# Side-chain changes in a nanobody against a Nocardia DUF4254 protein

The starting design is a 118-residue nanobody directed at a DUF4254 domain-containing protein from Nocardia, whose sequence here may cover only one domain.

Target: MDEFVPPTALQRFRTGHEAGVARQIALPSARELVSALFGRHVAAHPLSRWACQLADLHDPQADPGHVSAAQICDLVHEIDLWIELHVPQHRLGAALHTETLGTVIDHIAATQNRIHAELSGWHGSDCPPLRAAWHRLAELVDSYDDLVHDVVRGVRRLPAPARGG

Starting design: QVQLQESGGGLVQAGGSLRLSCAGSGRTDGIALMAWFRQAPGKEREFVSSIRFRNGNAVYRDSVKGRFTIARDNAANAVYLQMNSLKPEDTAVYYCAALDALEQKIYWGQGTQVTVSS

Computed backbone of the complex, before any changes:
Amino acid sequence: MDEFVPPTALQRFRTGHEAGVARQIALPSARELVSALFGRHVAAHPLSRWACQLADLHDPQADPGHVSAAQICDLVHEIDLWIELHVPQHRLGAALHTETLGTVIDHIAATQNRIHAELSGWHGSDCPPLRAAWHRLAELVDSYDDLVHDVVRGVRRLPAPARGG
Amino acid sequence: QVQLQESGGGLVQAGGSLRLSCAGSGRTDGIALMAWFRQAPGKEREFVSSIRFRNGNAVYRDSVKGRFTIARDNAANAVYLQMNSLKPEDTAVYYCAALDALEQKIYWGQGTQVTVSS
């Protein structure tokens, strides 16, 4: 008995309000992303999994043999292609953000690694380089949440993926 | 809130070995890494070693490299410090620390005494 309320599958897709579809394309919160980076959650969202891969590329003690900027750029590009495909951004008047979401996630992953590297410099009661990296991570986390919130609401839009040729 | 419990300290002769353990309990979802610090009498607390929970990568104070090994057990929410070739200058209270990046807090254990006799 579906005549009044449940629309057809095509109608549900056109309206974009089906809860299951919205959850599939929802962007992770900064807390979800960071918890996956810490190894405290299984990274369920593709962006969280890619963030963990970026963190591994930034880790100088991980054993890739050698890590190049090209590997990081390729992974950022994969993220940005996924965003272009799955995150609608066709709102008139939306402000263009200066960085792609893949680049923003890369900043978070790199800064998290810097927190770990700075701990060894702790002397006495404080470690100023660690504190600075910690504050930077907090700024990136807040900026990511604001950006995602604005993109989902159509107030901001993201740059197209970068192309090398 | 995170609670840390160290164990494994004691008295050992120079050249000997000890293994320290630290188990964490409570809300640990923000703990990115755990570390060992130490404090000898009359000295400031100093970093010894740290380990990242996600990938197990470790950092060591230069004076303990090659002698100490830190390891993690993610399922037990625990870290261990294997201390080999101990020297009298390693004598200190060893503290476990957990860095909660989400709350921007460091949790400290109560410490375990390590004494290395010559």

Residues are numbered sequentially along each chain, without an antibody numbering scheme. All structures are computer models, and all binding effects are predicted from them rather than measured.

The binder lies across a largely helical surface. CDR1 meets target Arg31, Phe38 and Arg40, while CDR2 reaches target Asp56, Asp59 and His116. CDR3 and the framework cover a hydrophobic patch formed by target Leu119, Trp122 and Trp134.

## 1. Ile31 to Gly, Arg54 to Ile, Asp100 to Phe

The predicted effect of these changes on binding is neutral, so the starting design remains the running best. Ile54 gives up arginine's salt bridge to target Asp56 and hydrogen bond to the target Leu37 backbone. Gly31 loses contact with target Arg40, and Phe100 finds no steady partner. New hydrogen bonds, from binder Phe47 to target Trp122 and binder Asn55 to target Asp56, may compensate.

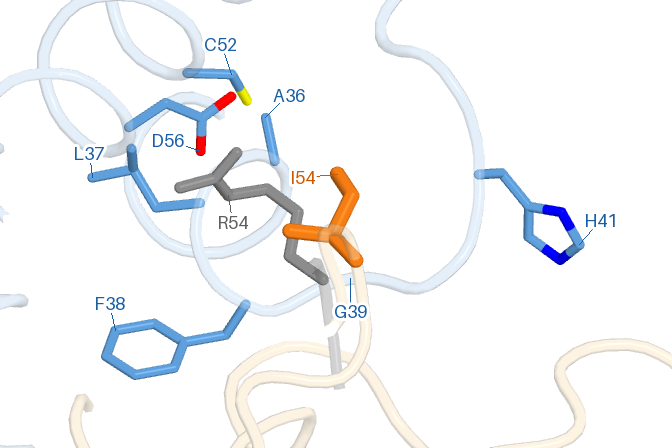
Arg54 to Ile near target Leu37, Cys52 and Asp56, with the old side chain gray, the new one orange and target residues blue. Throughout, dashed lines are the polar contacts of just the one model drawn; the description keeps to bonds found in a majority of the models.

## 2. Thr28 to Tyr, Phe53 to Met, Asp100 to Trp

With these changes, the binder is predicted to bind about as tightly, and the running best stands. Tyr28 loses the backbone hydrogen bond to target Arg40, and Met53 no longer rests against that arginine. Trp100 only grazes target Trp134, as the aspartate did, suggesting that extra bulk has little to engage there.

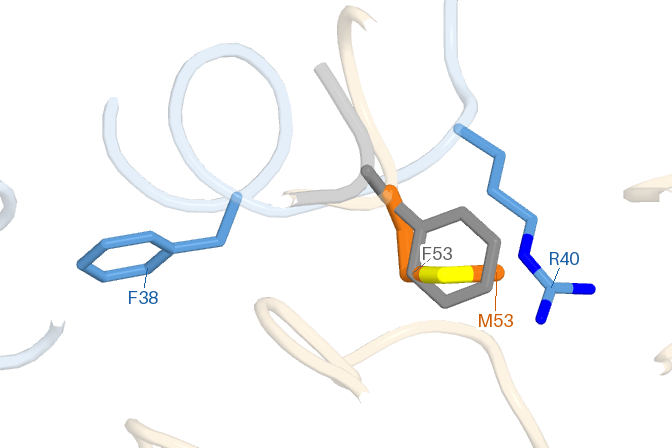
Phe53 to Met, with target Phe38 and Arg40.

## 3. Leu33 to Ala, Leu99 to Thr, Leu102 to Trp

For this set, predicted binding gets better, and the design becomes the running best. Trp102 keeps leucine's contacts with target Arg31 and Val34 and extends to Phe38. Ala33 retains target His116 but lets go of Leu119, while Thr99 still meets target Leu119 and Trp134. The broad indole ring plausibly covers more hydrophobic surface, although its contribution is not isolated.

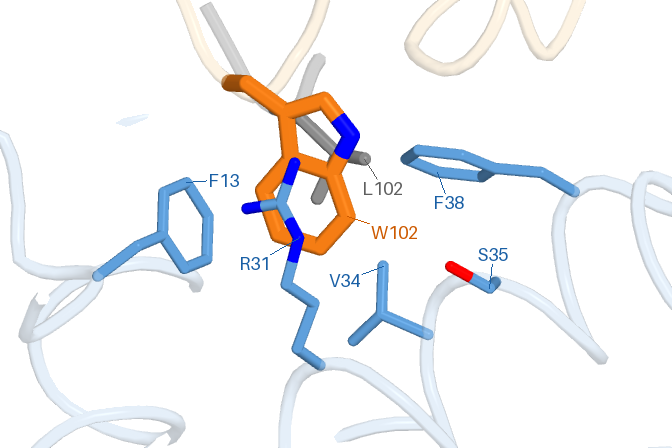
Leu102 to Trp, with target Arg31, Val34 and Phe38.

## 4. Thr99 to His

The effect of Thr99 to His, judged against the running best, is a large predicted reduction, and threonine stays. His99 keeps target Leu119 but loses Trp134. Elsewhere, hydrogen bonds from binder Thr28 to target Arg40 and binder Ser50 to target His116 disappear. A rigid, polar ring probably fits this hydrophobic patch less well than leucine or threonine.

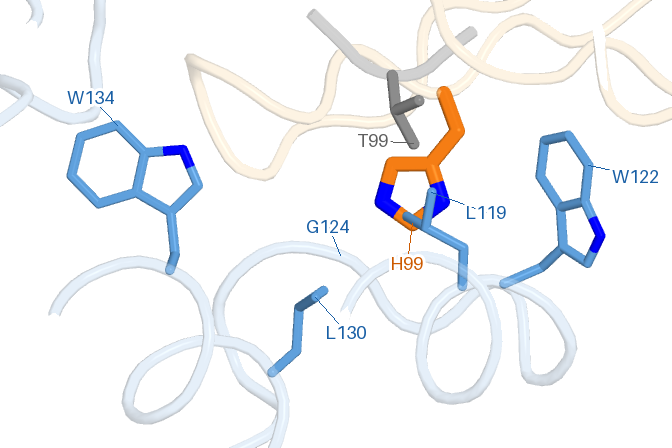
Thr99 to His, with target Leu119, Trp122 and Trp134.

## 5. Ala35 to Pro

With Ala35 to Pro, the binder is expected to bind more tightly, giving a new running best. Alanine hardly reaches target Leu119, whereas the proline ring sits against it. Binder Ser50 also settles against target His116. Proline may fill a small gap with nonpolar atoms while restraining the local backbone.

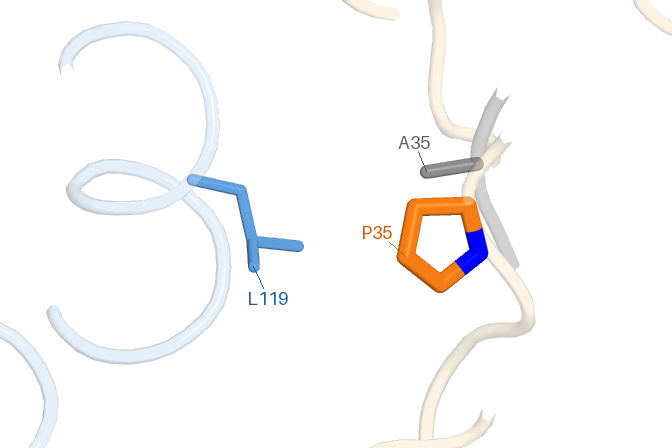
Ala35 to Pro, beside target Leu119.

## 6. Ala32 to Gly, Arg52 to Lys, Thr99 to Leu

Here, modelled binding improves, and all three changes are carried forward. In the running best, Arg52 hydrogen-bonds to target Gln112, Asn113 and the Leu37 backbone. Lys52 keeps the Asn113 bond, still lies against target His116, and forms a salt bridge with target Asp59. The restored Leu99 meets target Leu130 as well as Trp134, while Gly32 largely withdraws from target Phe38. Charge pairing and added hydrophobic contact could both contribute.

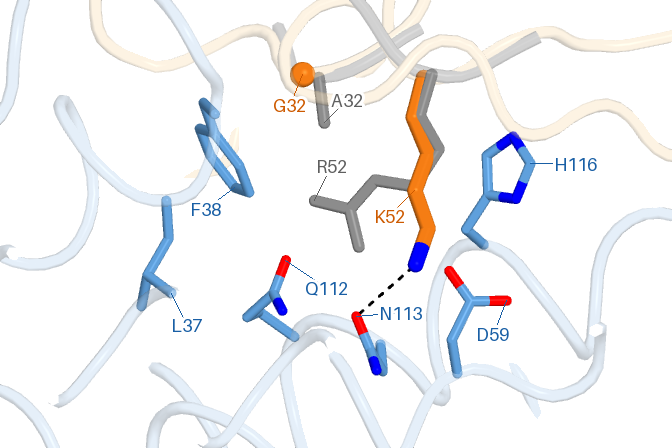
Arg52 to Lys and Ala32 to Gly, with target Phe38, Asp59, Asn113 and His116.

## 7. Gly30 to Asn, Phe53 to Leu, Ile106 to Asn

The computed effect on binding is a large reduction, and the changes are dropped. Ile106 lies against target Trp122 and Trp134, but Asn106 instead meets target Glu3, Phe4 and Val5. The pose shifts, and binder Asp29 loses its salt bridge to target Arg31. Asn30 makes only glancing contact, and Leu53 keeps target Arg40. Placing an amide in the aromatic patch is the likeliest cause, though it is not tested alone.

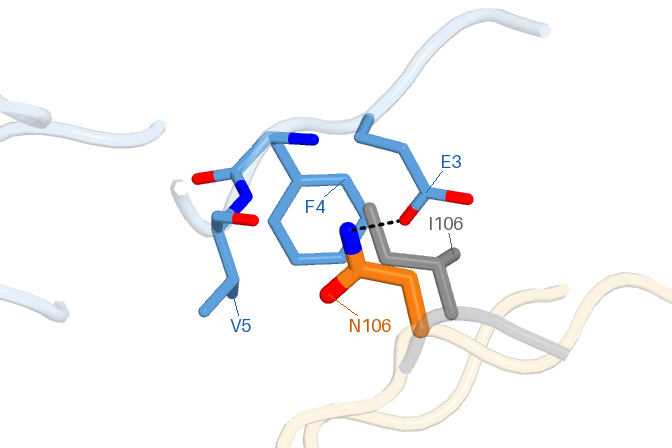
Ile106 to Asn, with target Glu3, Phe4 and Val5 and the old binder laid onto the new pose.

## 8. Ile31 to Thr, Pro35 to Asn, Arg54 to Asp

With these changes, the binder is predicted to bind less tightly, and none is kept. Thr31 adds a hydrogen bond to target Arg40, but Asn35 scarcely reaches target Leu119. Asp54 loses arginine's close fit against target Leu37, Gly39 and Cys52, and its salt bridge to target Asp56. An acid probably suits that acidic neighborhood poorly, and losing proline may add to the cost.

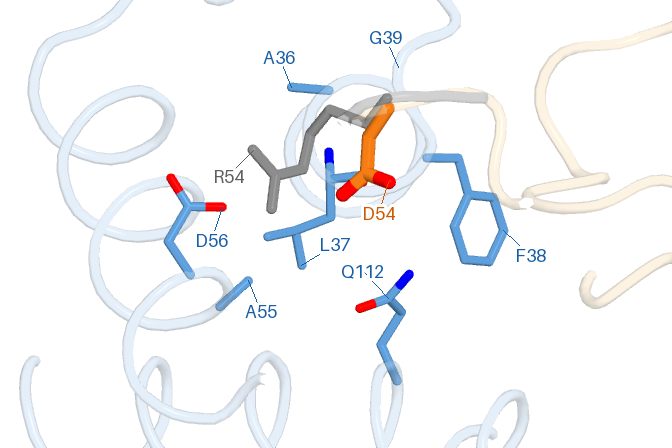
Arg54 to Asp, with target Leu37, Gly39 and Asp56.

## 9. Ile51 to Phe

For Ile51 to Phe, predicted binding gets worse, so isoleucine stays. Both side chains only brush target His116, and direct contacts do not explain the result. Binder Arg54 loses its hydrogen bond to the target Leu37 backbone, which may mean that the larger ring disturbs CDR2.

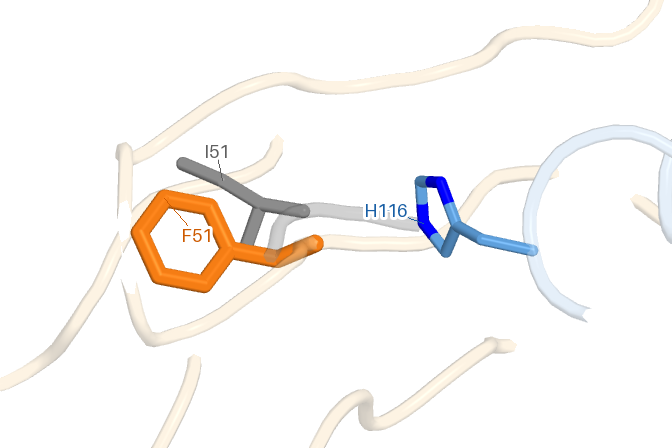
Ile51 to Phe, near target His116.

## 10. Asn57 to Glu

The predicted effect of Asn57 to Glu is neutral, leaving the running best in place. Glu57 still lies against target Asp59 and Gln61, but replaces a hydrogen bond to Asp59 with a close approach of like charges. Flexibility in this target loop may soften the repulsion.

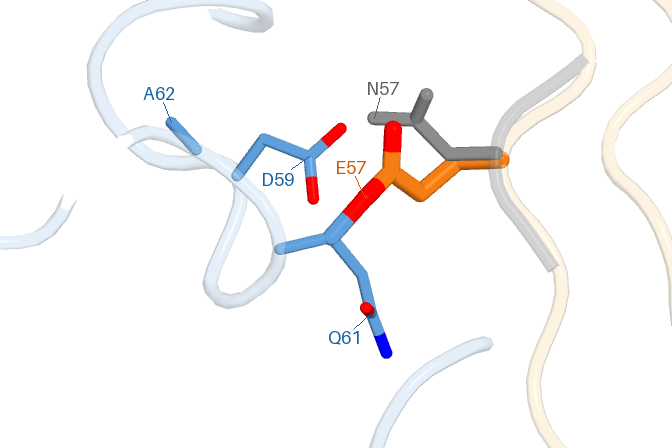
Asn57 to Glu, with target Asp59 and Gln61.

## 11. Gln104 to Leu

With Gln104 to Leu, the binder is expected to bind about as tightly, and glutamine is retained. Leucine rests against target Trp134 and Ala138, which glutamine only skims. The added hydrophobic contact brings no evident gain, perhaps because it lies at the rim of the interface.

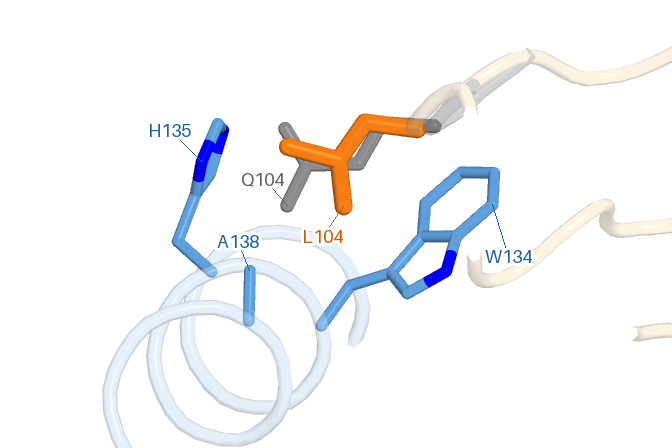
Gln104 to Leu, with target Trp134, His135 and Ala138.

## 12. Lys52 to Ala, Asp100 to Glu, Ala101 to Arg

For this combination, modelled binding stays about where it was, as does the running best. Ala52 forfeits the salt bridge to target Asp59 and the hydrogen bond to target Asn113. Arg101 keeps target Phe38, stretches to Trp134, Leu137 and Ala138, and hydrogen-bonds to the Trp134 backbone. Glu100, like aspartate, is hardly engaged. Gains at binder position 101 may offset losses at 52.

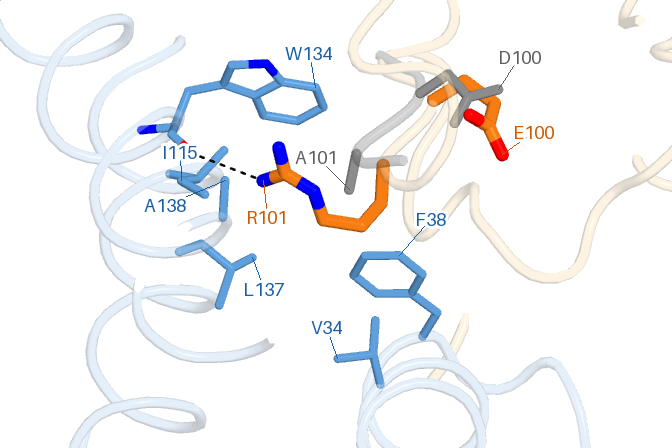
Ala101 to Arg and Asp100 to Glu, with target Phe38, Trp134, Leu137 and Ala138.

## 13. Gly32 to Ile, Pro35 to Ala, Arg54 to Tyr

The effect of these changes is a large reduction in predicted binding, and they are discarded. Ile32 gains contact with target Phe38 and Ile115. Tyr54 hydrogen-bonds to target Asp56 and the Cys52 backbone, but cannot form arginine's salt bridge. Ala35 loosens the contact with target Leu119, undoing a change that helped on its own. Crowding by the bulky Ile32 or the lost charge pair may deepen the loss.

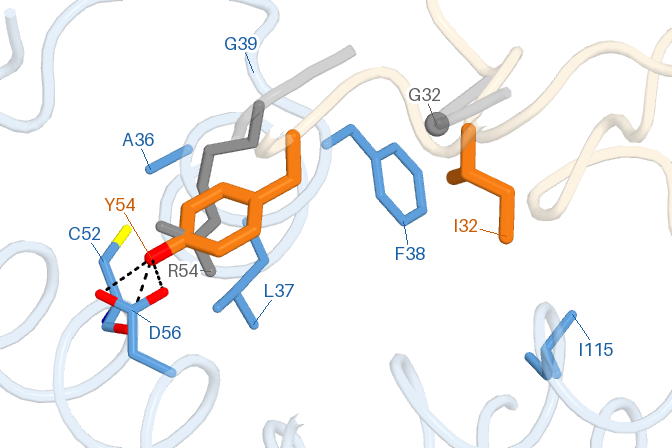
Arg54 to Tyr and Gly32 to Ile, with target Phe38, Cys52, Asp56 and Ile115.

## 14. Pro35 to Ile, Phe53 to Leu, Val59 to Ser

With these changes, the binder is computed to bind less tightly, so the running best holds. Ile35 and Leu53 preserve contact with target Leu119 and Arg40, respectively. Ser59 loses valine's contact with target His116, and binder Ser50 also parts from that histidine. Uncovering His116 may be costly, or proline's shape may matter beyond simply reaching Leu119.

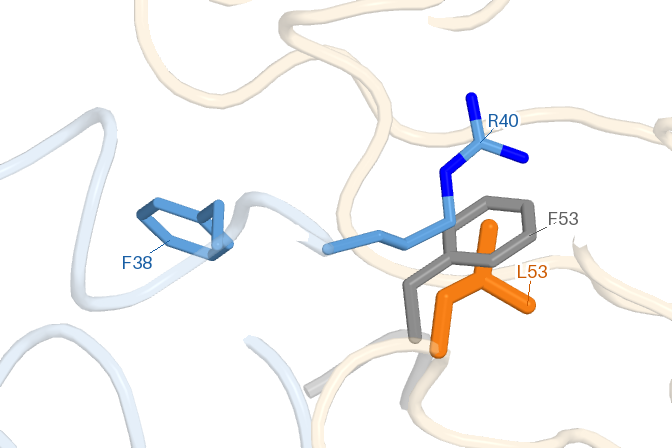
Phe53 to Leu, with target Phe38 and Arg40.

## 15. Ile31 to Val

For Ile31 to Val, predicted binding is essentially unchanged, and isoleucine stays. Both residues hydrogen-bond to target Arg40 through their backbone, an interaction that a slightly shorter side chain can preserve.

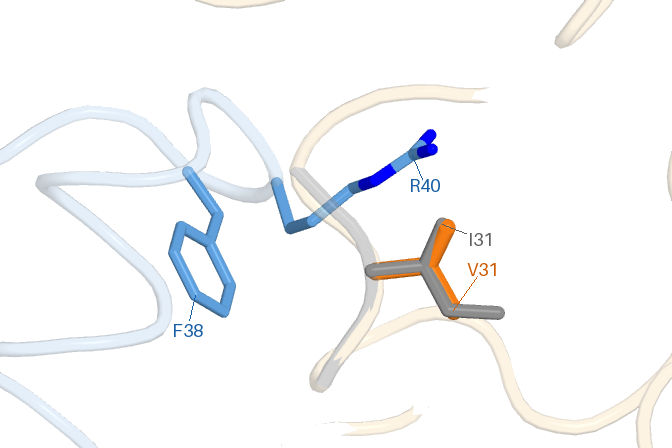
Ile31 to Val, with target Phe38 and Arg40.

## 16. Asp29 to Tyr

The modelled effect of Asp29 to Tyr on binding is a reduction, and aspartate is kept. Tyr29 gives up the salt bridge to target Arg31 and leans on target Arg40. Binder Ile31 moves from Arg40 to target Gln112 and Ile115. The salt bridge also vanishes in design 2 without a net penalty, so the rearrangement of CDR1 may matter more than the charge alone.

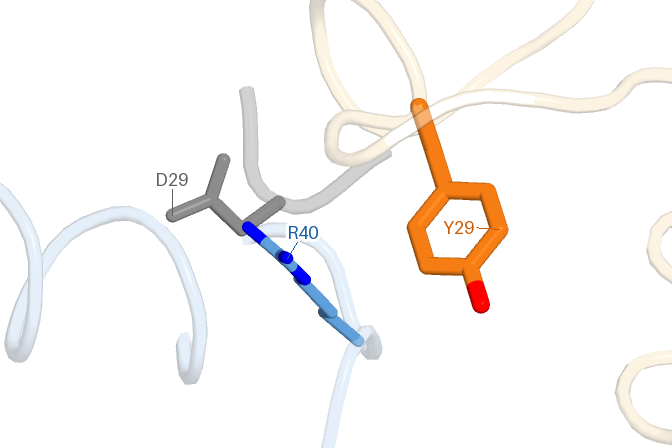
Asp29 to Tyr, with target Arg40 and the old binder laid onto the new pose.

## 17. Ser50 to His, Asn57 to Lys, Val59 to His

With these changes, the binder is predicted to bind about as tightly, and the running best stands. Both replaced residues at 50 and 59 had contacted target His116. His50 turns to target Leu119, while His59 meets target Ser120 and hydrogen-bonds to Gln61. Lys57 loses asparagine's hydrogen bond to target Asp59 and forms no salt bridge despite its opposite charge. The new contacts appear to balance the old.

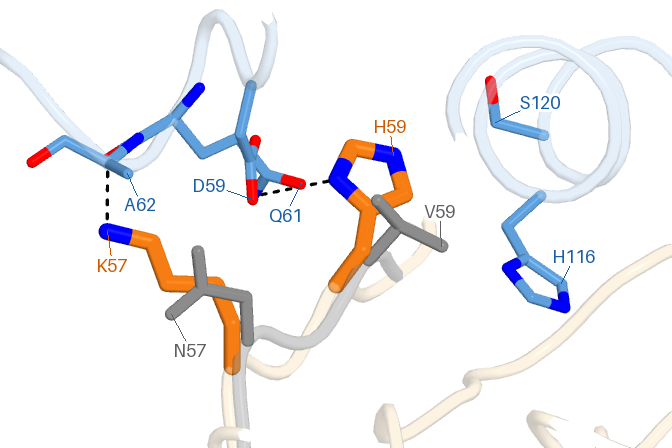
Asn57 to Lys and Val59 to His, with target Asp59, Gln61, His116 and Ser120.

## The final design and what the target favors

The best design overall is design 6, which is predicted to bind far better than the start and has a confidently modelled interface. It carries Ala32 to Gly, Leu33 to Ala, Ala35 to Pro, Arg52 to Lys and Leu102 to Trp, with position 99 back at leucine.

Final design: QVQLQESGGGLVQAGGSLRLSCAGSGRTDGIGAMPWFRQAPGKEREFVSSIKFRNGNAVYRDSVKGRFTIARDNAANAVYLQMNSLKPEDTAVYYCAALDAWEQKIYWGQGTQVTVSS

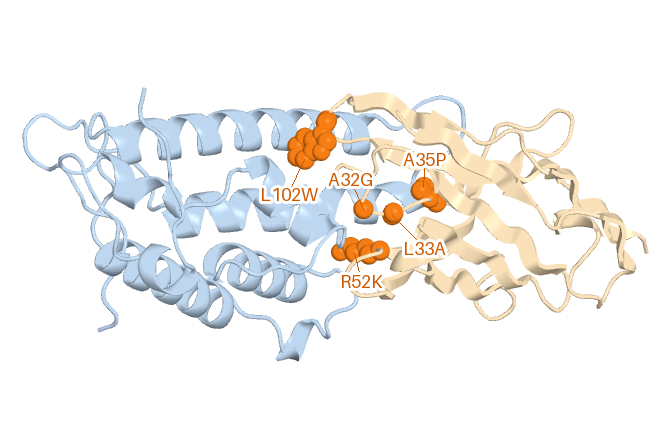
The final complex, with the target pale blue, the binder pale orange and side chains that differ from the start as orange spheres.

The predictions favor nonpolar cover over target Leu119, Trp122, Leu130 and Trp134, supplied by binder Pro35, Leu99 and Ile106 together with framework Phe37, Phe47 and Trp108. Pro35 is the only improvement shown by a single change. A large aromatic at binder position 102 appears to suit the surface around target Arg31 and Val34, and small residues at 32 and 33 accompany the gains.

Around this patch, the models favor complementary charges: binder Asp29 with target Arg31, Lys52 with target Asp59, and Arg54 with target Asp56. Each pair can be lost without net harm in some combination, so none appears indispensable. Binder positions 31, 57, 100 and 104 tolerate some variation, with no predicted gain.

The predictions argue against histidine at binder position 99, phenylalanine at 51 and tyrosine at 29. Less certainly, because these changes come in groups, they disfavor asparagine at 106, aspartate or tyrosine at 54, and any replacement of Pro35.